# Designing a nanobody against a plasmid maintenance system killer protein

How do you grip a surface that is comfortable in water? This site on the plasmid maintenance system killer protein mixes lysines, arginine and acidic residues with scattered aromatic and aliphatic side chains. A binder must repay the cost of stripping water from any charged group it covers.

The target sequence is: MEIFAETKRMNKIIQSHRSMLKAFGKITANKLELRITEFRAASTLSEISHLPPQRLHKLAGDYNNYFAVNLTGNVRLVFRGLDANQEPTVTKKEVVAILIKEVIDYHGN

The starting nanobody is: QVQLVETGGGLVQPGGSLRLSCTASGFDIDDYAMHWVRQAPGKGLEWLSSIYGYGNIRSYADSVKGRFTISRDNAKNTLYLQMNSLQPDDTAVYFCARGSGGGGIRSFDYWGQGTQVTVSS

Predicted complex (target, then binder):
Amino acid sequence: MEIFAETKRMNKIIQSHRSMLKAFGKITANKLELRITEFRAASTLSEISHLPPQRLHKLAGDYNNYFAVNLTGNVRLVFRGLDANQEPTVTKKEVVAILIKEVIDYHGN
Amino acid sequence: QVQLVETGGGLVQPGGSLRLSCTASGFDIDDYAMHWVRQAPGKGLEWLSSIYGYGNIRSYADSVKGRFTISRDNAKNTLYLQMNSLQPDDTAVYFCARGSGGGGIRSFDYWGQGTQVTVSS
């Protein structure tokens, strides 16, 4: 899948392991790079597991229409799915690109 | 310091068109997700559209898809909303807002003062 970011800053971070390491530290950066590699290898979001370690799931409330995957125990990668027209979708098999929003620690603040 | 100022509101006939502008200062609009939100008389806030700083990805509420177009001019640090085929139900105060970390309208950290749009015969 093609990978985009919501902000110029997040796009710069995901361009290299070094940038990810600087932004998030070693453990989170290693996991983030692994998830990005998995996304690039997949044709659609339906190929990403809802089981550990990825635990792909939809979000609700203020994150409505977003997905998340696990990075560490309490840290998630939050993103939207995009279809072939770069329009947002929540139907996993239609998702051929992802739009990364942020990395969050939902256990703390 | 961060400021957002909307302009371009006014009175328009049904079926007409209007372009709203939102000039940002204190930050670069291509570093953030930027949003349009409206509030009709006696109603809550309705999210309309978003533009993302990288890749020119846009999203729209179903109520405005195909009629409204979000865009930006990074050199002028200005966000736009082109509104076509306006109907009386589009009458509202229109706000631009900056996205921050978190989701939904509650995550928007800076808002403009709003500009009134009135669609009437």

All structures and outcomes here are computed predictions, with no lab measurement behind them. Numbering runs sequentially along each chain, without an antibody scheme. Each step makes substitutions in the template, the best design so far. The first template is the starting nanobody, which cannot be placed reliably on the target.

1. What does Y54P do in the binder's CDR2 loop, where the tyrosine has no dependable contacts to describe? It is predicted to improve binding, and the variant becomes the template. P54 rests against target helix residues K8 and N11. Proline's compact, rigid ring may set the loop in a shape that suits this helix.

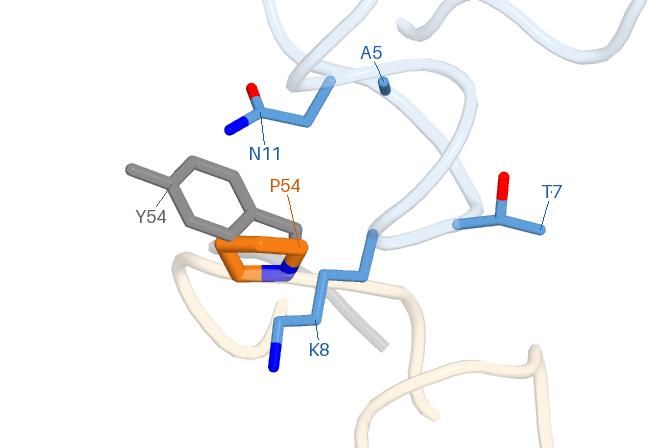
Y54P is shown near target A5, T7, K8 and N11, with the old side chain gray, the new one orange and target residues blue. Each close-up shows one of several predicted models, with close polar atoms joined by dashes; the discussion ignores those that don't recur across predictions.

2. How does R106L fare in CDR3, where the arginine only grazes target D62? The variant is a far poorer predicted binder, so R106 stays. No reliable complex emerges. Arginine may offer longer-range attraction to the aspartate or support the loop's shape, neither of which requires close contact.

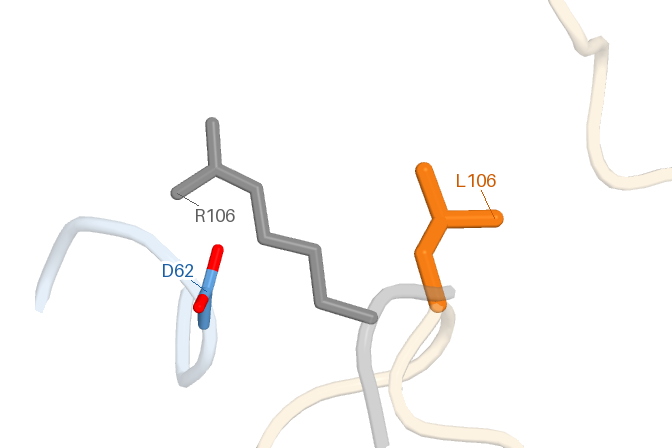
R106L is overlaid on the earlier design's pose beside target D62.

3. What comes of G101S, at a CDR3 glycine that brushes target E102? It is predicted to strengthen binding and is carried forward. The serine hydrogen-bonds to target E102, while binder D30 gains a salt bridge with target K8. A hydroxyl suits a carboxylate partner, though either new contact could contribute.

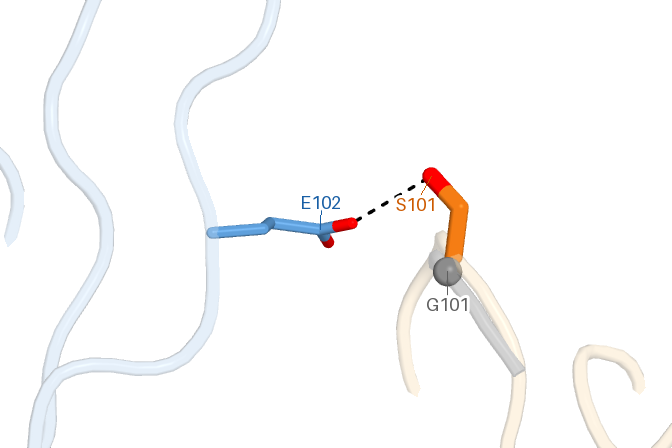
G101S is shown with target E102.

4. What about P54L+S101Y, replacing the proline against target K8 and N11 and the serine bonded to target E102? The pair is predicted to impair binding severely and is dropped. The nanobody no longer has a well-defined placement. Losing proline's rigidity is a possible cause, but this step cannot separate the substitutions.

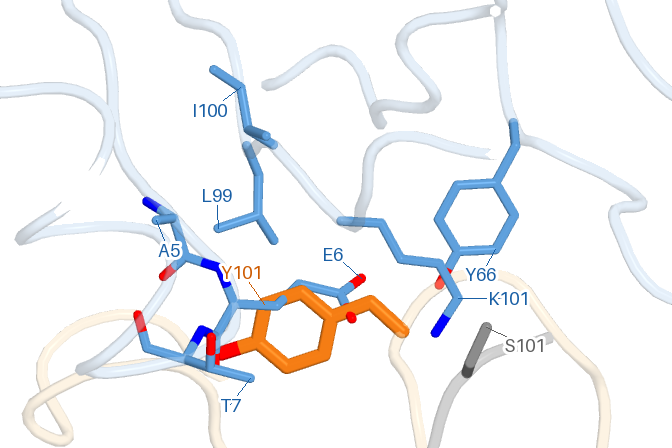
S101Y is overlaid on the earlier design's pose with target A5, E6, T7, Y66, L99, I100 and K101.

5. What happens with G102E, at a CDR3 glycine whose backbone hydrogen-bonds to target K101 and E102? It is predicted to weaken binding greatly, and the template stands. The complex becomes uncertain. A side chain may obstruct the backbone's close approach, and this one also brings negative charge toward target E102.

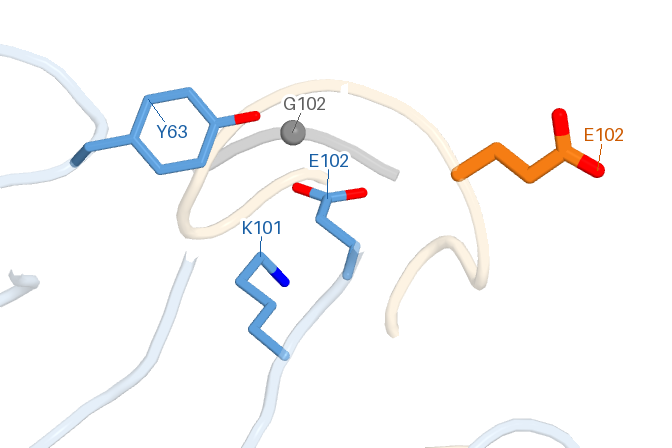
G102E is overlaid on the earlier design's pose near target Y63, K101 and E102.

6. How does S101H+G102D compare, given that the serine bonds to target E102 and the glycine backbone to target K101 and E102? This variant is a much poorer predicted binder and is discarded. It has no trustworthy placement. The result fits the idea that an acid is unwelcome at binder position 102, although histidine may share the blame.

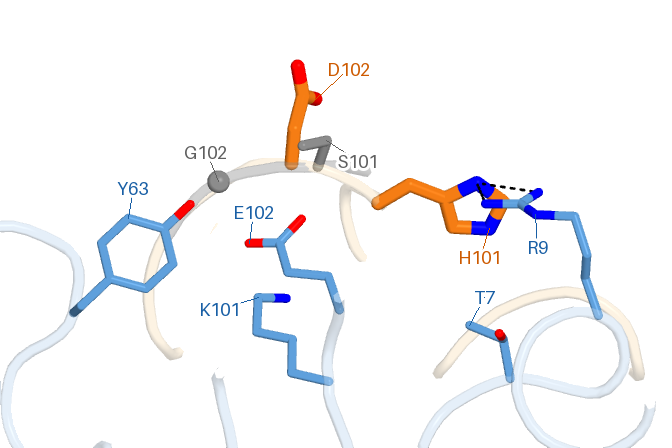
S101H+G102D is shown with target T7, R9, Y63, K101 and E102.

7. What does Y32L change in CDR1, where the tyrosine lightly contacts target E6 and T7? It is predicted to impair binding sharply, so Y32 remains. Leucine makes the same faint contacts. Elsewhere, binder D31 gains a backbone hydrogen bond with target K8, and binder S101 loses its bond to target E102. The local contacts do not explain so large a loss; perhaps the ring braces the neighboring loops.

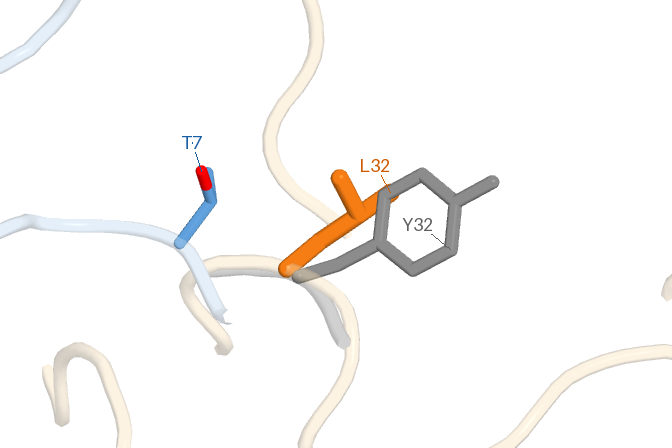
Y32L is shown beside target T7.

8. What follows from D31L, at a CDR1 aspartate that just reaches target T7 and K8? It is predicted to weaken binding markedly and is not kept. No dependable arrangement is found. Negative charge near target K8 may matter more than the light contact suggests.

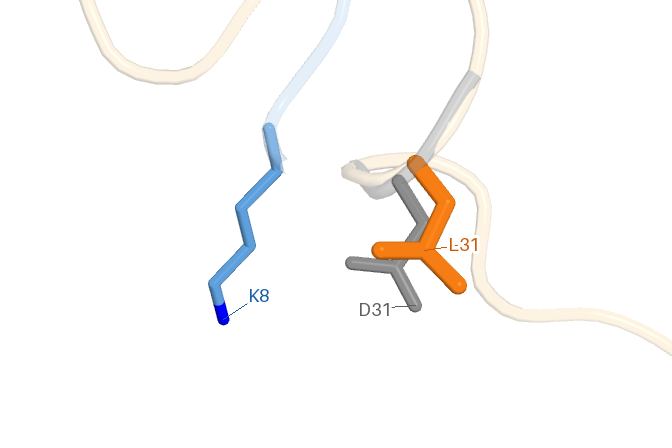
D31L is shown beside target K8.

9. Where does A33S+S59D lead, when the CDR1 alanine skims target E6 and T7 and the CDR2 serine skims target R80 and P88? The variant is a better predicted binder and becomes the template. S33 remains marginal, while D59 forms a salt bridge with target R80 and lies against target P88. Binder D30 loses its bridge to target K8. The new charge pair is the likeliest benefit, but neither substitution is tested alone.

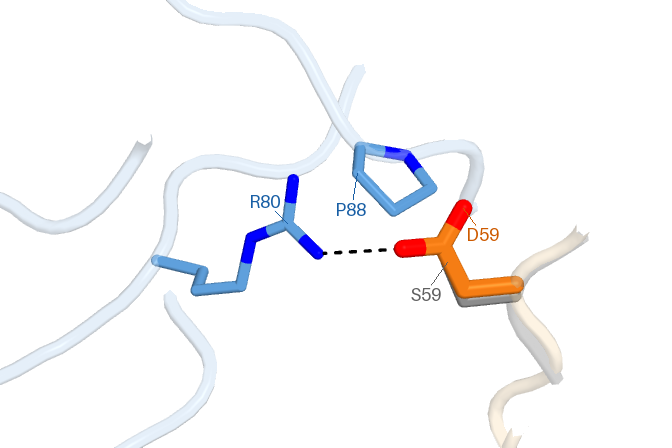
S59D is shown with target R80 and P88.

10. What is the effect of S100G, at a CDR3 serine in slight contact with target K101? Predicted binding is about the same, and the template keeps serine. Glycine also only grazes that lysine, and binder D31 gains a backbone hydrogen bond with target K8. The serine's hydroxyl appears to contribute little.

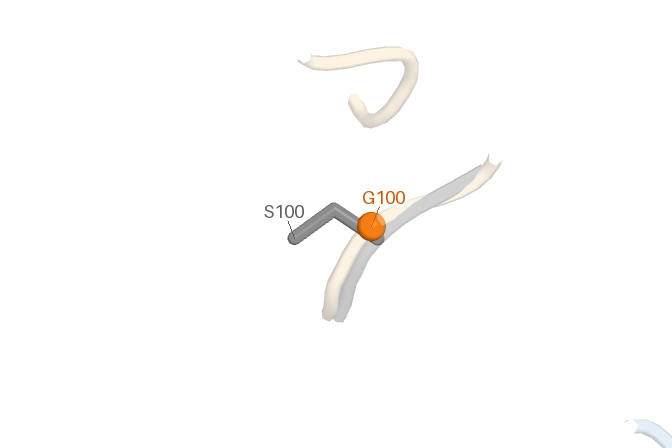
S100G is shown with no target residue close enough to draw.

11. How does D31Y fare, now that the template's aspartate forms a salt bridge with target K8? It is predicted to impair binding heavily, so D31 stays. Tyrosine leans on target K8 and hydrogen-bonds to target K12. Binder D30 gains a backbone bond and a salt bridge with target K8, and binder I105 meets target Y66. However, binder S101, G102 and G104 lose hydrogen bonds to target E102, K101 and D62, respectively. The new contacts apparently cannot repay losing the acid and disturbing CDR3.

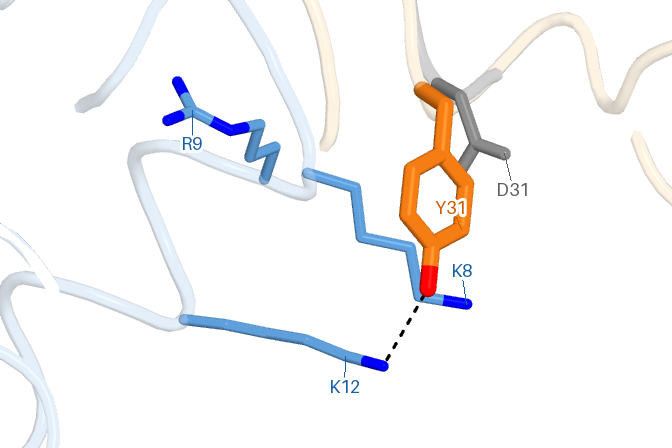
D31Y is shown with target K8, R9 and K12.

12. What does G55A+N56G do at CDR2 positions with no consistent target contact? It is predicted to improve binding, and both substitutions join the template. A55 settles against target F4, while G56 stays unengaged. Binder P54 now presses on target T7, and binder D31 gains a backbone bond with target K8. A methyl group suits the phenyl ring, and glycine may ease the turn, but their shares are unresolved.

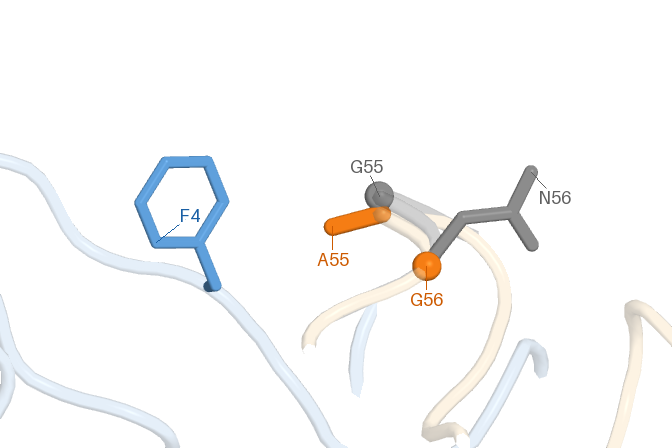
G55A+N56G is shown near target F4.

13. What about D31R+R106G, where the aspartate holds target K8 through packing, a backbone bond and a salt bridge, and the arginine brushes target D62? The variant is a far poorer predicted binder and is set aside. Its position on the target is unresolved. R31 would put positive charge beside a lysine, though removing R106 could also be costly, as step 2 suggests.

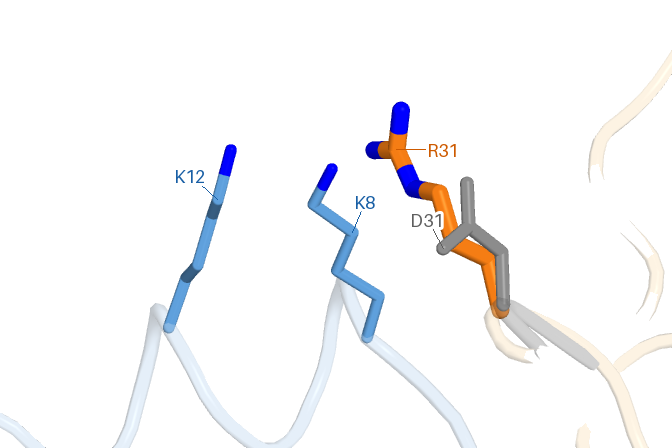
D31R is overlaid on the earlier design's pose near target K8 and K12.

14. What results from Y52F+D59G in CDR2, where the tyrosine lies against target E6 and L99, and the aspartate pairs with target R80 and touches P88? It is predicted to weaken binding, and the template is retained. F52 preserves the packing, but G59 has no lasting contact. The missing salt bridge is the probable cause, though a role for tyrosine's hydroxyl cannot be excluded. A new bond from the backbone of binder S100 to target K101 does not compensate.

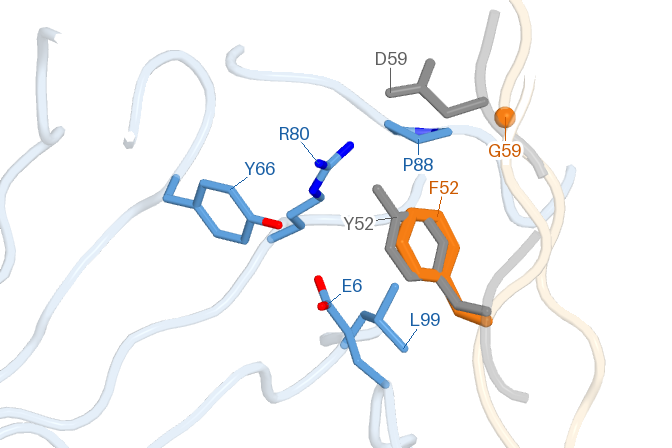
Y52F+D59G is shown with target E6, Y66, R80, P88 and L99.

15. What does S101Y do alone, with the serine now only skimming target E102? Predicted binding is essentially unchanged, so S101 stays. Tyrosine lies against target E102 and I104 and hydrogen-bonds to the backbone of target V103, for no net gain. This tolerance points toward P54L as the trouble in step 4, although the template has changed since then.

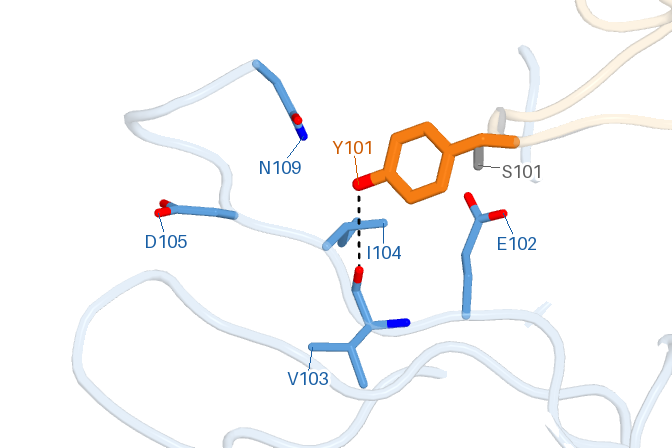
S101Y is shown with target E102, V103, I104, D105 and N109.

16. How does G103E+G104L play out in CDR3, where G103 grazes target D62, Y63 and K101, and G104 bonds backbone to backbone with target D62? It is predicted to impair binding greatly and is dropped. Binder E103 makes a backbone hydrogen bond to target Y63 and contacts target I104, while binder L104 only brushes target D62, Y63 and K101. Binder I57, K65 and I105 gain contacts with target F4, E87 and Y63, respectively. Yet the backbone bonds from binder positions 102 and 104 disappear, suggesting that the added bulk displaces the loop.

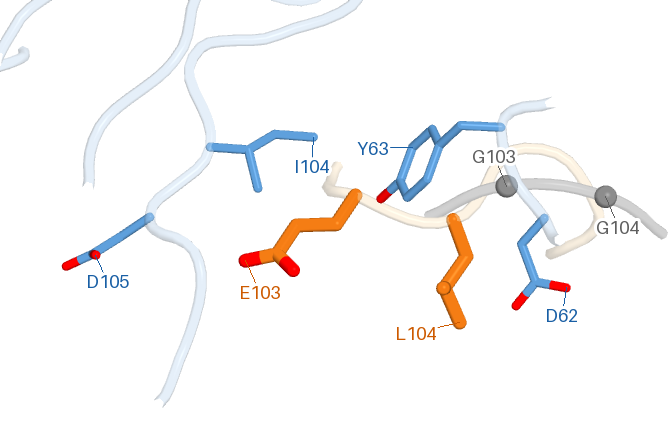
G103E+G104L is shown with target D62, Y63, I104 and D105, with the old binder overlaid on the new pose.

The best design overall comes from step 12 and carries A33S+Y54P+G55A+N56G+S59D+G101S. It is a far better predicted binder than the start, with a confidently modelled interface.

Its sequence is: QVQLVETGGGLVQPGGSLRLSCTASGFDIDDYSMHWVRQAPGKGLEWLSSIYGPAGIRDYADSVKGRFTISRDNAKNTLYLQMNSLQPDDTAVYFCARGSSGGGIRSFDYWGQGTQVTVSS

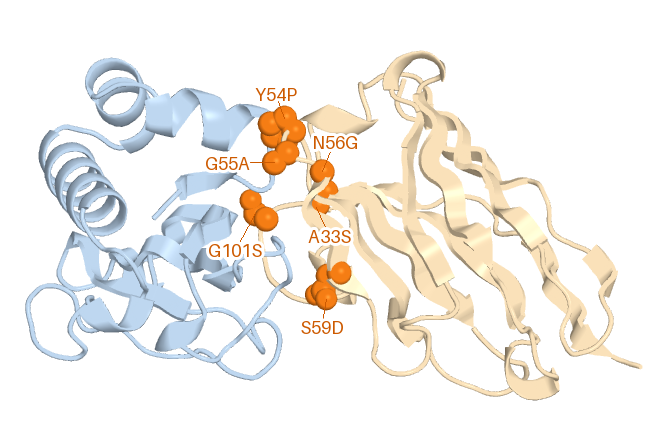
The final complex shows the target in pale blue and the binder in pale orange, with side chains that differ from the start as orange spheres.

The predictions favor acids facing this target's basic residues: binder D31 at target K8, and binder D59 at target R80. In CDR2 they favor close, largely nonpolar packing. An aromatic ring at 52 covers target E6 and L99, proline at 54 meets target T7 and K8, alanine at 55 meets target F4, and isoleucine at 57 sits against target L82, Q86 and L99.

In CDR3, the predictions favor glycines that let the backbone do the bonding, from G102 to target K101 and E102 and from G104 to target D62. Binder positions 100 and 101 allow some variation. The changes to avoid are removing the acids at 31 and 59, adding bulk or negative charge across binder positions 102 to 104, and swapping binder Y32 or R106 for leucine, however slight their contacts look.